Designing a minibinder against the ribosomal protein uS8

Let's begin with the surface to be covered. It is a patch of mixed character on a bacterial ribosomal protein: greasy side chains, an acidic residue, and stretches of backbone that can still accept or donate hydrogen bonds. A binder here needs nonpolar side chains for the first, positive charge for the second and polar groups for the third.

The target was the small ribosomal subunit protein uS8 from Bacteria, a component of the small subunit of the ribosome. Every structure and every outcome described here was computed; nothing was measured in an assay.

Target sequence: MSMTDPVADLLTRIRNVNVLGRKSVSAPYSRIKEQILSTLKREGFIADFRVEGEIPTKNLIIDLKYGPEGEMVIRRIDRVSSPGCRVYSSVADLPVIRDGQGIMVISTSHGILSDNEARQQNVGGELICQVY

The starting design was a helical minibinder of 85 residues.

Starting binder sequence: MSKREAREFVERLFKLMRKLVKRLLKEANEKQKRWIKIVAKSAEAAKDKITPEQAREYIKFVLTVAGKTDEEIEREADEIMREAQ

Computed backbone of the complex, before any changes:
């Protein structure tokens, strides 16, 4: 895991804790991570998140979401665009994730949005990750 | 490898990647076609700024969104890299 892709680090931390069925996970704070988590919360993929501490130990604490029988709400969370392999899409070309069961998280001029939000606001951008 | 040699190698890789994309689009379902076009378009936009290794990563991503297995992806990417040399 490279510190040159902090978004990939966040997603890996979520994946690891999710498969263990644990309630929460921490990650070092950054603005982009917070914005991604805000989008995941709005779309119902995580229960909540909060910021704890002060620099240099500022962290995001993420409360994961599970179904009534313990099933993972986030089944897959995959990085799309990466520093060496950037991927962009216009709003017209945005893919539909799992027939609408999942989302794409997109970095746009209007902020970090889900594919549904990006369509409503008629903006495209960089495809950060897909979640389902 | 010199800067000029790397650029020429990337150009040959992109020529082969375009042939690959054409072939994949013939057999892809509508969801796969949309993804293949997104990745290919992103790769073309980056063509003049990337290394041969980054070009290989785009080729792998095209194969990934076309539904290839991990084994097929590595094998086909290696074949394309060898052919472009």
């Amino acid at each position: 895991m490279s510190m040159t892709d902090p978004v990939a680090d966040l997603l890996t931390r979520i994946r690891n804790v999710n498969v263990l069925g644990r309630k929460s996970v921490s990650a070092p704070y950054s603005r982009i991570k917070e914005q991604i988590l805000s989008t995941l919360k709005r779309e119902g993929f995580i229960a909540d998140f909060r910021v704890e501490g002060e620099i240099p130990t500022k962290n995001l604490i993420i409360d994961l979401k599970y179904g009534p029988e313990g099933e993972m709400v986030i089944r897959r969370i995959d990085r799309v665009s990466s520093p060496g392999c950037r991927v962009y899409s216009s709003v017209a070309d945005l893919p539909v994730i799992r027939d609408g069961q999942g989302i794409m998280v997109i970095s746009t001029s209007h902020g970090i949005l889900s594919d549904n939000e990006a369509r409503q606001q008629n903006v495209g951008g960089e495809l950060i990750c897909q979640v389902y | 490898m010199s800067k000029r040699e790397a650029r020429e190698f990337v150009e040959r890789l992109f020529k082969l990647m375009r042939k690959l994309v054409k072939r994949l689009l013939k057999e892809a379902n509508e969801k796969q076609k949309r993804w293949i076009k997104i990745v290919a378009k992103s790769a073309e936009a980056a063509k003049d700024k990337i290394t041969p290794e980054q070009a290989r990563e785009y080729i792998k991503f095209v194969l990934t969104v076309a539904g290839k297995t991990d084994e097929e992806i590595e094998r086909e990417a290696d074949e394309i890299m060898r052919e472009a040399q």

Two of its helices did the work. On helix 2, the binder's R34 hydrogen-bonded to the backbone of the target's A92, D93 and L94 and lay against P95. W35 packed against V80, P95, M104 and L127, I38 against D93 and P95, and S42 hydrogen-bonded to the backbone of Y88. On helix 3, Y58 packed against C85 and hydrogen-bonded to the backbone of R86, while F61 sat against V80 and V87. This was the first running best.

The first variant carried two changes, S42→N on helix 2 and T64→I on helix 3. It was expected to be a much weaker binder, and the running best stayed. S42 had held the backbone of the target's Y88, while T64 had made no steady contact. The model could not place the variant reliably, so its new contacts can't be read, and the pair leaves open which change did the harm.

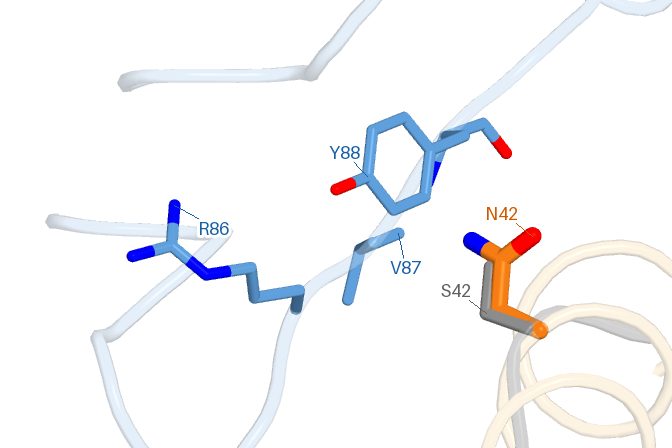
S42→N in the first variant, laid onto the earlier design's pose, with the target's R86, V87 and Y88; the old side chain is gray, the new one orange and the target blue. The close-ups each come from a single predicted structure, whose polar contacts are dashed; the discussion ignores those that don't recur across predictions.

Next came Q54→D, near the start of helix 3. Computed binding went down sharply, and the change was dropped. Q54 had only grazed the target's G84, and no dependable placement came back for D54. Aspartate is shorter and negatively charged, which may not have suited this spot, but so light a contact doesn't explain so large a loss.

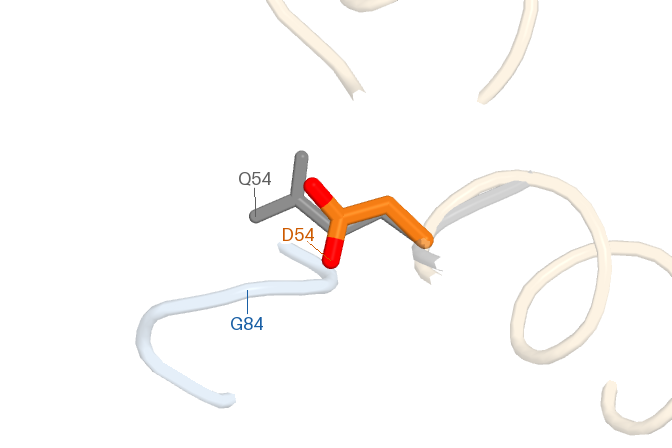
Q54→D, laid onto the earlier design's pose, with the target's G84.

Then S42→N was tried alone. Predicted affinity fell a long way, so the running best kept its serine. This isolates the change: on this starting design, asparagine at 42 was enough for a large predicted loss. Asparagine is polar too, but bulkier, and the extra size may have been hard to fit beside the target's Y88. The model gave no trustworthy pose to check that against.

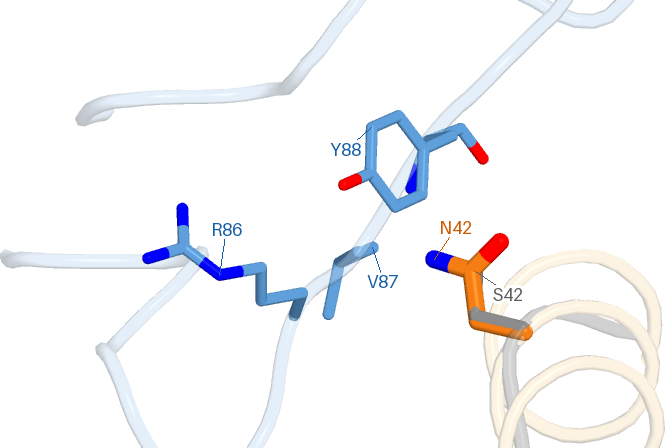
S42→N alone, laid onto the earlier design's pose, with the target's R86, V87 and Y88.

The following variant paired R34→Y on helix 2 with Q54→E on helix 3. It was expected to be a far weaker binder and was set aside. R34 had been holding the backbone of three target residues, A92, D93 and L94, next to an acidic side chain. Tyrosine gives up the positive charge, a plausible part of the loss, but Q54→E came along with it and the variant's pose was unreliable.

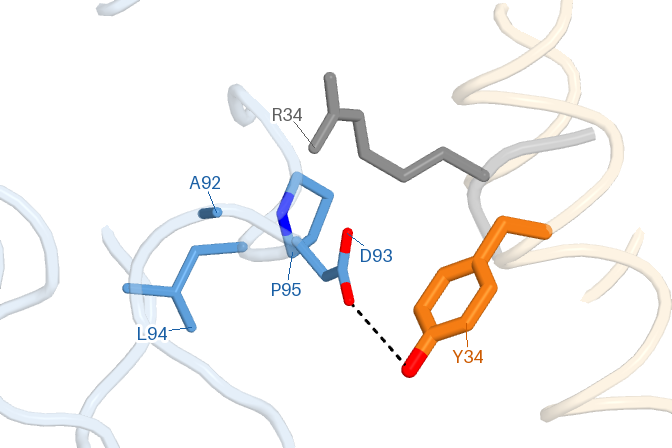
R34→Y, with the target's A92, D93, L94 and P95.

K41→R, also on helix 2, kept the positive charge and changed its shape. Computed binding went down, plainly though not drastically, and lysine stayed. K41 had only brushed the target's D93, whereas R41 formed a salt bridge with it. On paper that is a gain, so the contacts don't explain this result.

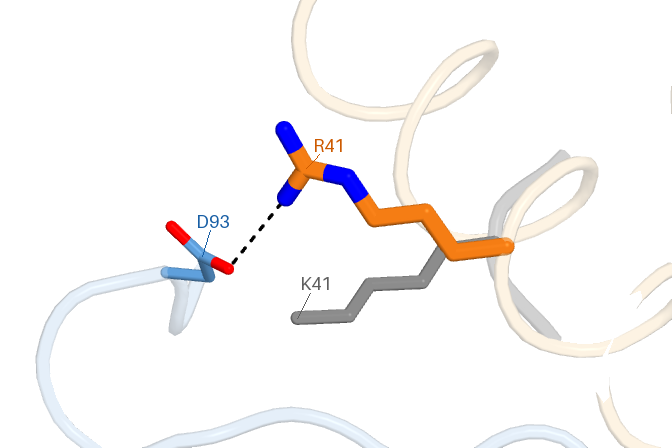
K41→R, with the target's D93.

Two changes on helix 3 came next, Y58→D and F61→I. Predicted affinity fell steeply, and neither was kept. Y58 had packed on the target's C85 and bonded to the backbone of R86; F61 had covered V80 and V87. Aspartate replaces an aromatic ring with a small charged group, and isoleucine is smaller than phenylalanine, so lost greasy contact is a fair guess. The two can't be separated, and the variant's placement was too uncertain to help.

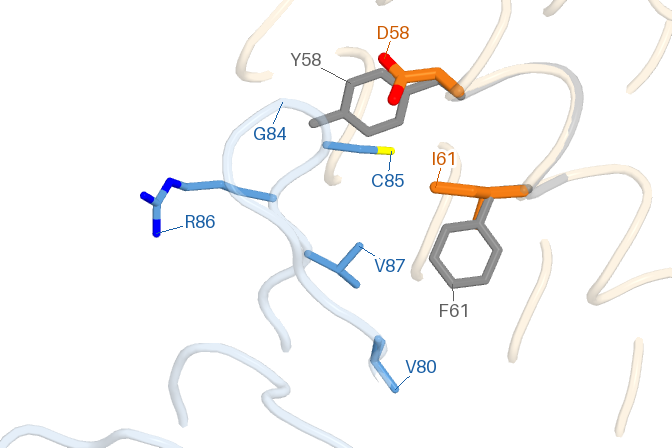
Y58→D and F61→I, laid onto the earlier design's pose, with the target's V80, G84, C85, R86 and V87.

R34→F then tested that arginine position by itself. The variant was expected to be a weaker binder, by a plain margin, and R34 remained. Phenylalanine could still offer a ring to the target's P95, but it has neither the charge nor the hydrogen bonds that R34 used on the backbone of A92, D93 and L94. Losing those probably mattered, though the model's pose was again not one to lean on.

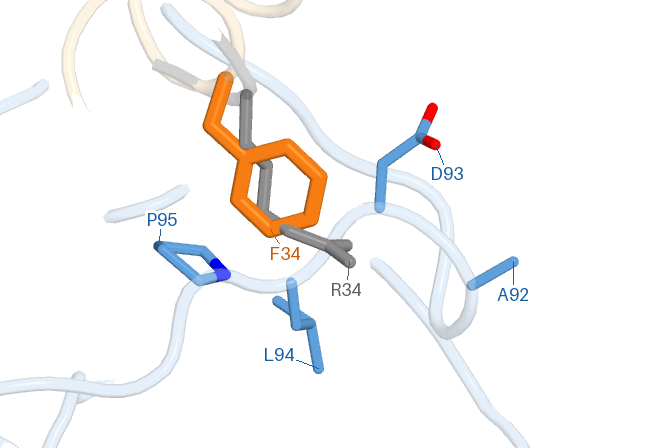
R34→F, with the target's A92, D93, L94 and P95.

Back at position 54, Q54→L swapped a polar side chain for a greasy one of similar size. Computed binding dropped by a large amount, and glutamine was retained. Leucine can't hydrogen-bond, which may count against it beside the target's G84. Still, Q54 had barely met the target there, and with no firm pose for L54 the size of the drop remains unexplained.

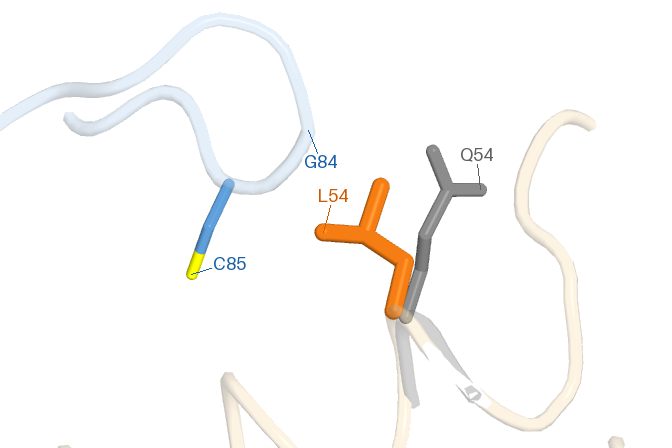
Q54→L, laid onto the earlier design's pose, with the target's G84 and C85.

E57→Q, one turn further along helix 3, removed a negative charge and altered little else. Predicted affinity fell heavily, and the running best kept its glutamate. E57 had made only a slight contact with the target's C85. The lost charge is the obvious suspect, but the contacts show no partner for it, and the variant could not be placed with confidence.

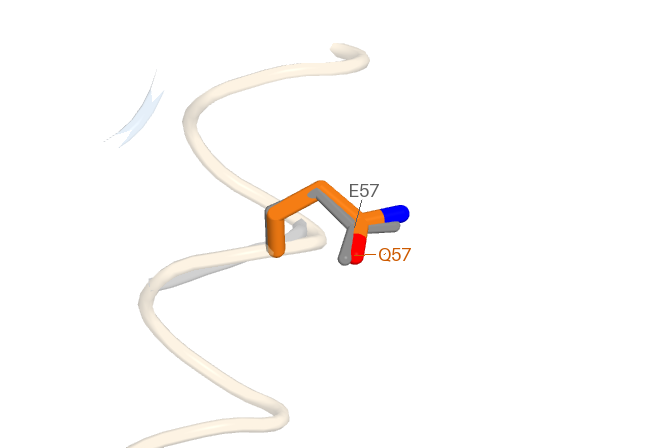
E57→Q, laid onto the earlier design's pose; no target residue is close enough to be drawn.

K31→Y put an aromatic ring near the start of helix 2. This variant was expected to be a stronger binder, and it became the new running best. K31 had made no steady contact with the target. Y31 reached P95, V96, I97 and Q130, if only lightly. A ring suits a proline and its nonpolar neighbours better than a lysine does, which is the likely reason.

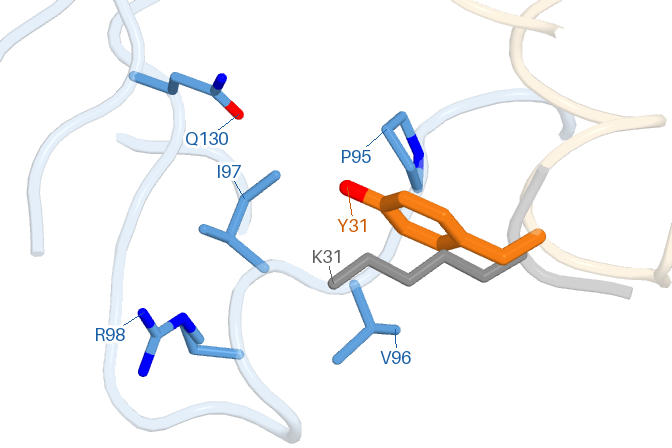
K31→Y, with the target's P95, V96, I97, R98 and Q130.

With Y31 in place, S42→N was tried again, now beside A55→L on helix 3. Computed binding went down by a wide margin, and the running best was unchanged. This time the pose was readable. N42 kept the hydrogen bond to the backbone of the target's Y88 and the packing on V87 that S42 had, and added packing on Y88. Neither A55 nor L55 made steady contact. Nothing in those contacts accounts for the loss, and the variant can't say which change caused it.

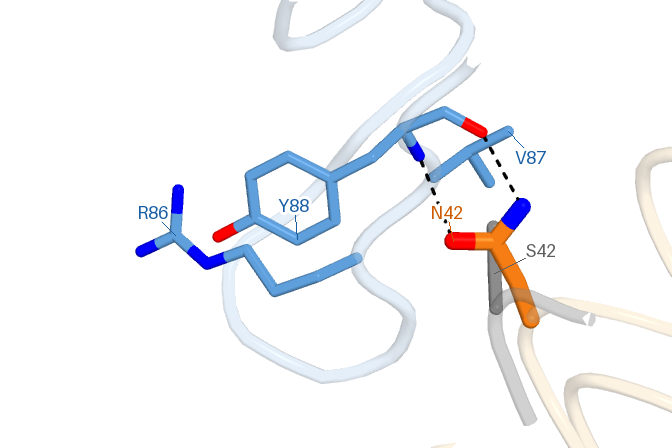
S42→N, with the target's R86, V87 and Y88.

K41→R also got a second look on the Y31 background. Again it was expected to be a weaker binder, and again lysine stayed. In the running best, K41 already made a salt bridge with the target's D93, and R41 made the same one. With the charge pairing preserved, the contacts give no reason for the drop.

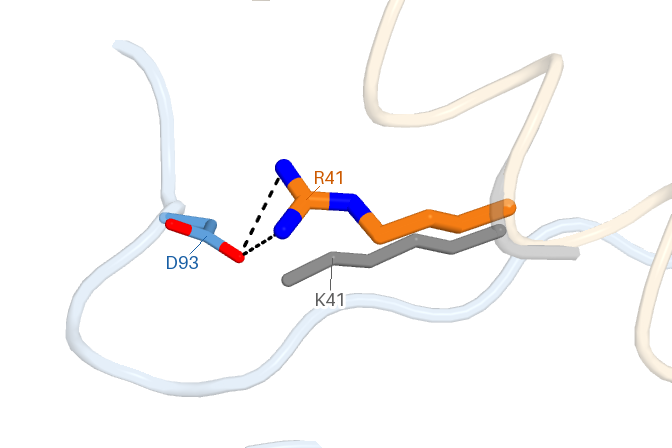
K41→R, with the target's D93.

W35→L replaced the largest side chain of helix 2 with a mid-sized one. Predicted affinity rose by a large amount, and the variant became the running best. W35 had touched the target's V80, P95, M104 and L127; L35 kept only P95 and M104. Around it, though, Y31 now packed on P95, I38 exchanged P95 for L127, and V39 gained V87. The smaller leucine may have let its neighbours settle in better.

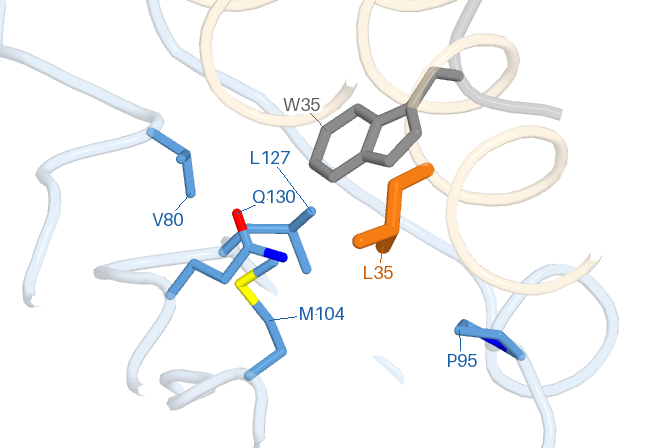
W35→L, with the target's V80, P95, M104, L127 and Q130.

On that background, K41→R and S42→N were made together. The variant was expected to be a stronger binder, and both changes were carried forward. R41 kept the salt bridge with the target's D93. N42 kept its bond to the backbone of Y88 and packed on Y88 as well as V87. Some packing went the other way: R34 on D93, I38 on L127 and V39 on V87 all dropped out. The added contact from the larger N42 may have helped, but the two changes were not separated.

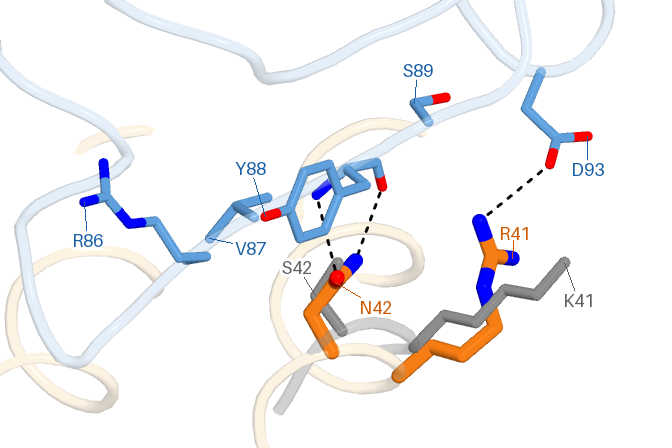
S42→N and K41→R, with the target's R86, V87, Y88, S89 and D93.

R34→M and N42→G followed, both on helix 2. Computed binding fell dramatically, and the running best held. R34 had still been bonding to the backbone of the target's A92, D93 and L94, and N42 to that of Y88. Neither methionine nor glycine has a side chain that can replace those polar contacts, which fits the loss. How much each contributed is unknown, and the modelled placement was unreliable.

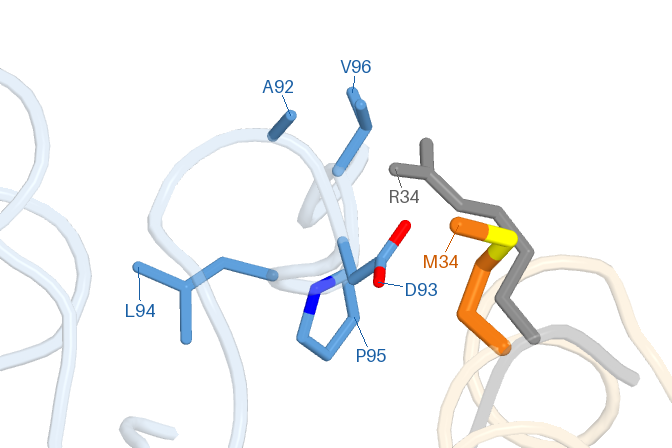
R34→M, with the target's A92, D93, L94, P95 and V96.

R34→Q on helix 2 was then joined by Y58→R on helix 3. The variant was expected to be a much weaker binder and was not kept. Here the binder moved to a different place on the target: Q34 bonded to the backbone of Y66 and packed on V73, while R58 only skimmed V96, D99 and G100. Gone were R34's backbone bonds and Y58's packing on C85, R86 and V87. Without that positive charge and that ring, the original site may no longer have been preferred.

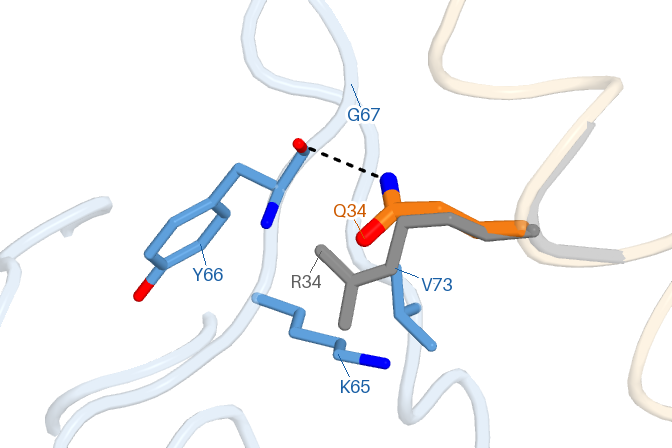
R34→Q, with the old binder laid onto the new pose and the target's K65, Y66, G67 and V73.

That left the variant with Y31, L35, R41 and N42 as the overall best, with a far higher predicted affinity than the starting design.

Final binder sequence: MSKREAREFVERLFKLMRKLVKRLLKEANEYQKRLIKIVARNAEAAKDKITPEQAREYIKFVLTVAGKTDEEIEREADEIMREAQ

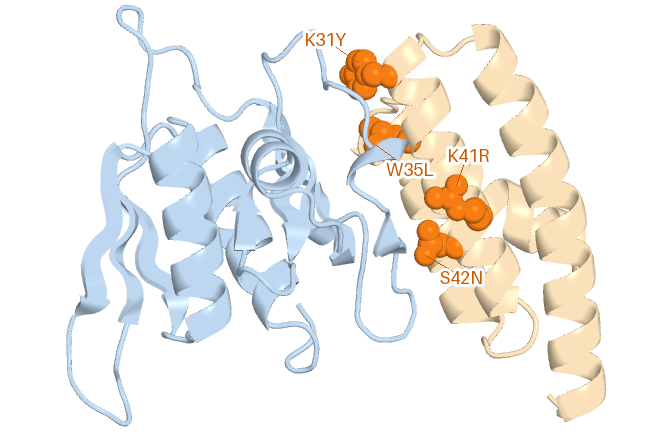
The whole final complex, target pale blue and binder pale orange, with the side chains that differ from the start as orange spheres.

So what does this target want from a binder? Around its P95, I97 and M104, the predictions favor nonpolar contact of moderate bulk: an aromatic ring at binder position 31 and leucine rather than tryptophan at 35. Along A92, D93 and L94 they favor arginine at 34. Phenylalanine there was worse on its own, and tyrosine, methionine and glutamine all sat in losing pairs.

Position 41 wants a positive charge facing the target's D93, but lysine or arginine is a subtler choice. Arginine alone lost twice, then was part of a winning pair. Position 42 wants a small polar side chain that can bond to the backbone of Y88. Asparagine lost on the starting design and won only alongside L35 and R41, so its value seems to depend on its surroundings.

On helix 3, the predictions favor keeping Y58 and F61, which cover the target's V80, C85 and V87, though both were only ever changed in company. Q54 and E57 look worth leaving alone: aspartate and leucine each failed at 54, as did glutamine at 57. In the final model E57 hydrogen-bonded to the target's S82, a contact absent from the starting design. Further along, the binder's D70 formed a salt bridge with the target's R76, although it also sat near the like-charged D78.

What to avoid, then, is trading away the polar and charged groups that meet the target's backbone and D93, or assuming that a bigger side chain or one more contact means tighter binding. Several variants here kept or gained contacts and were still predicted to bind less well.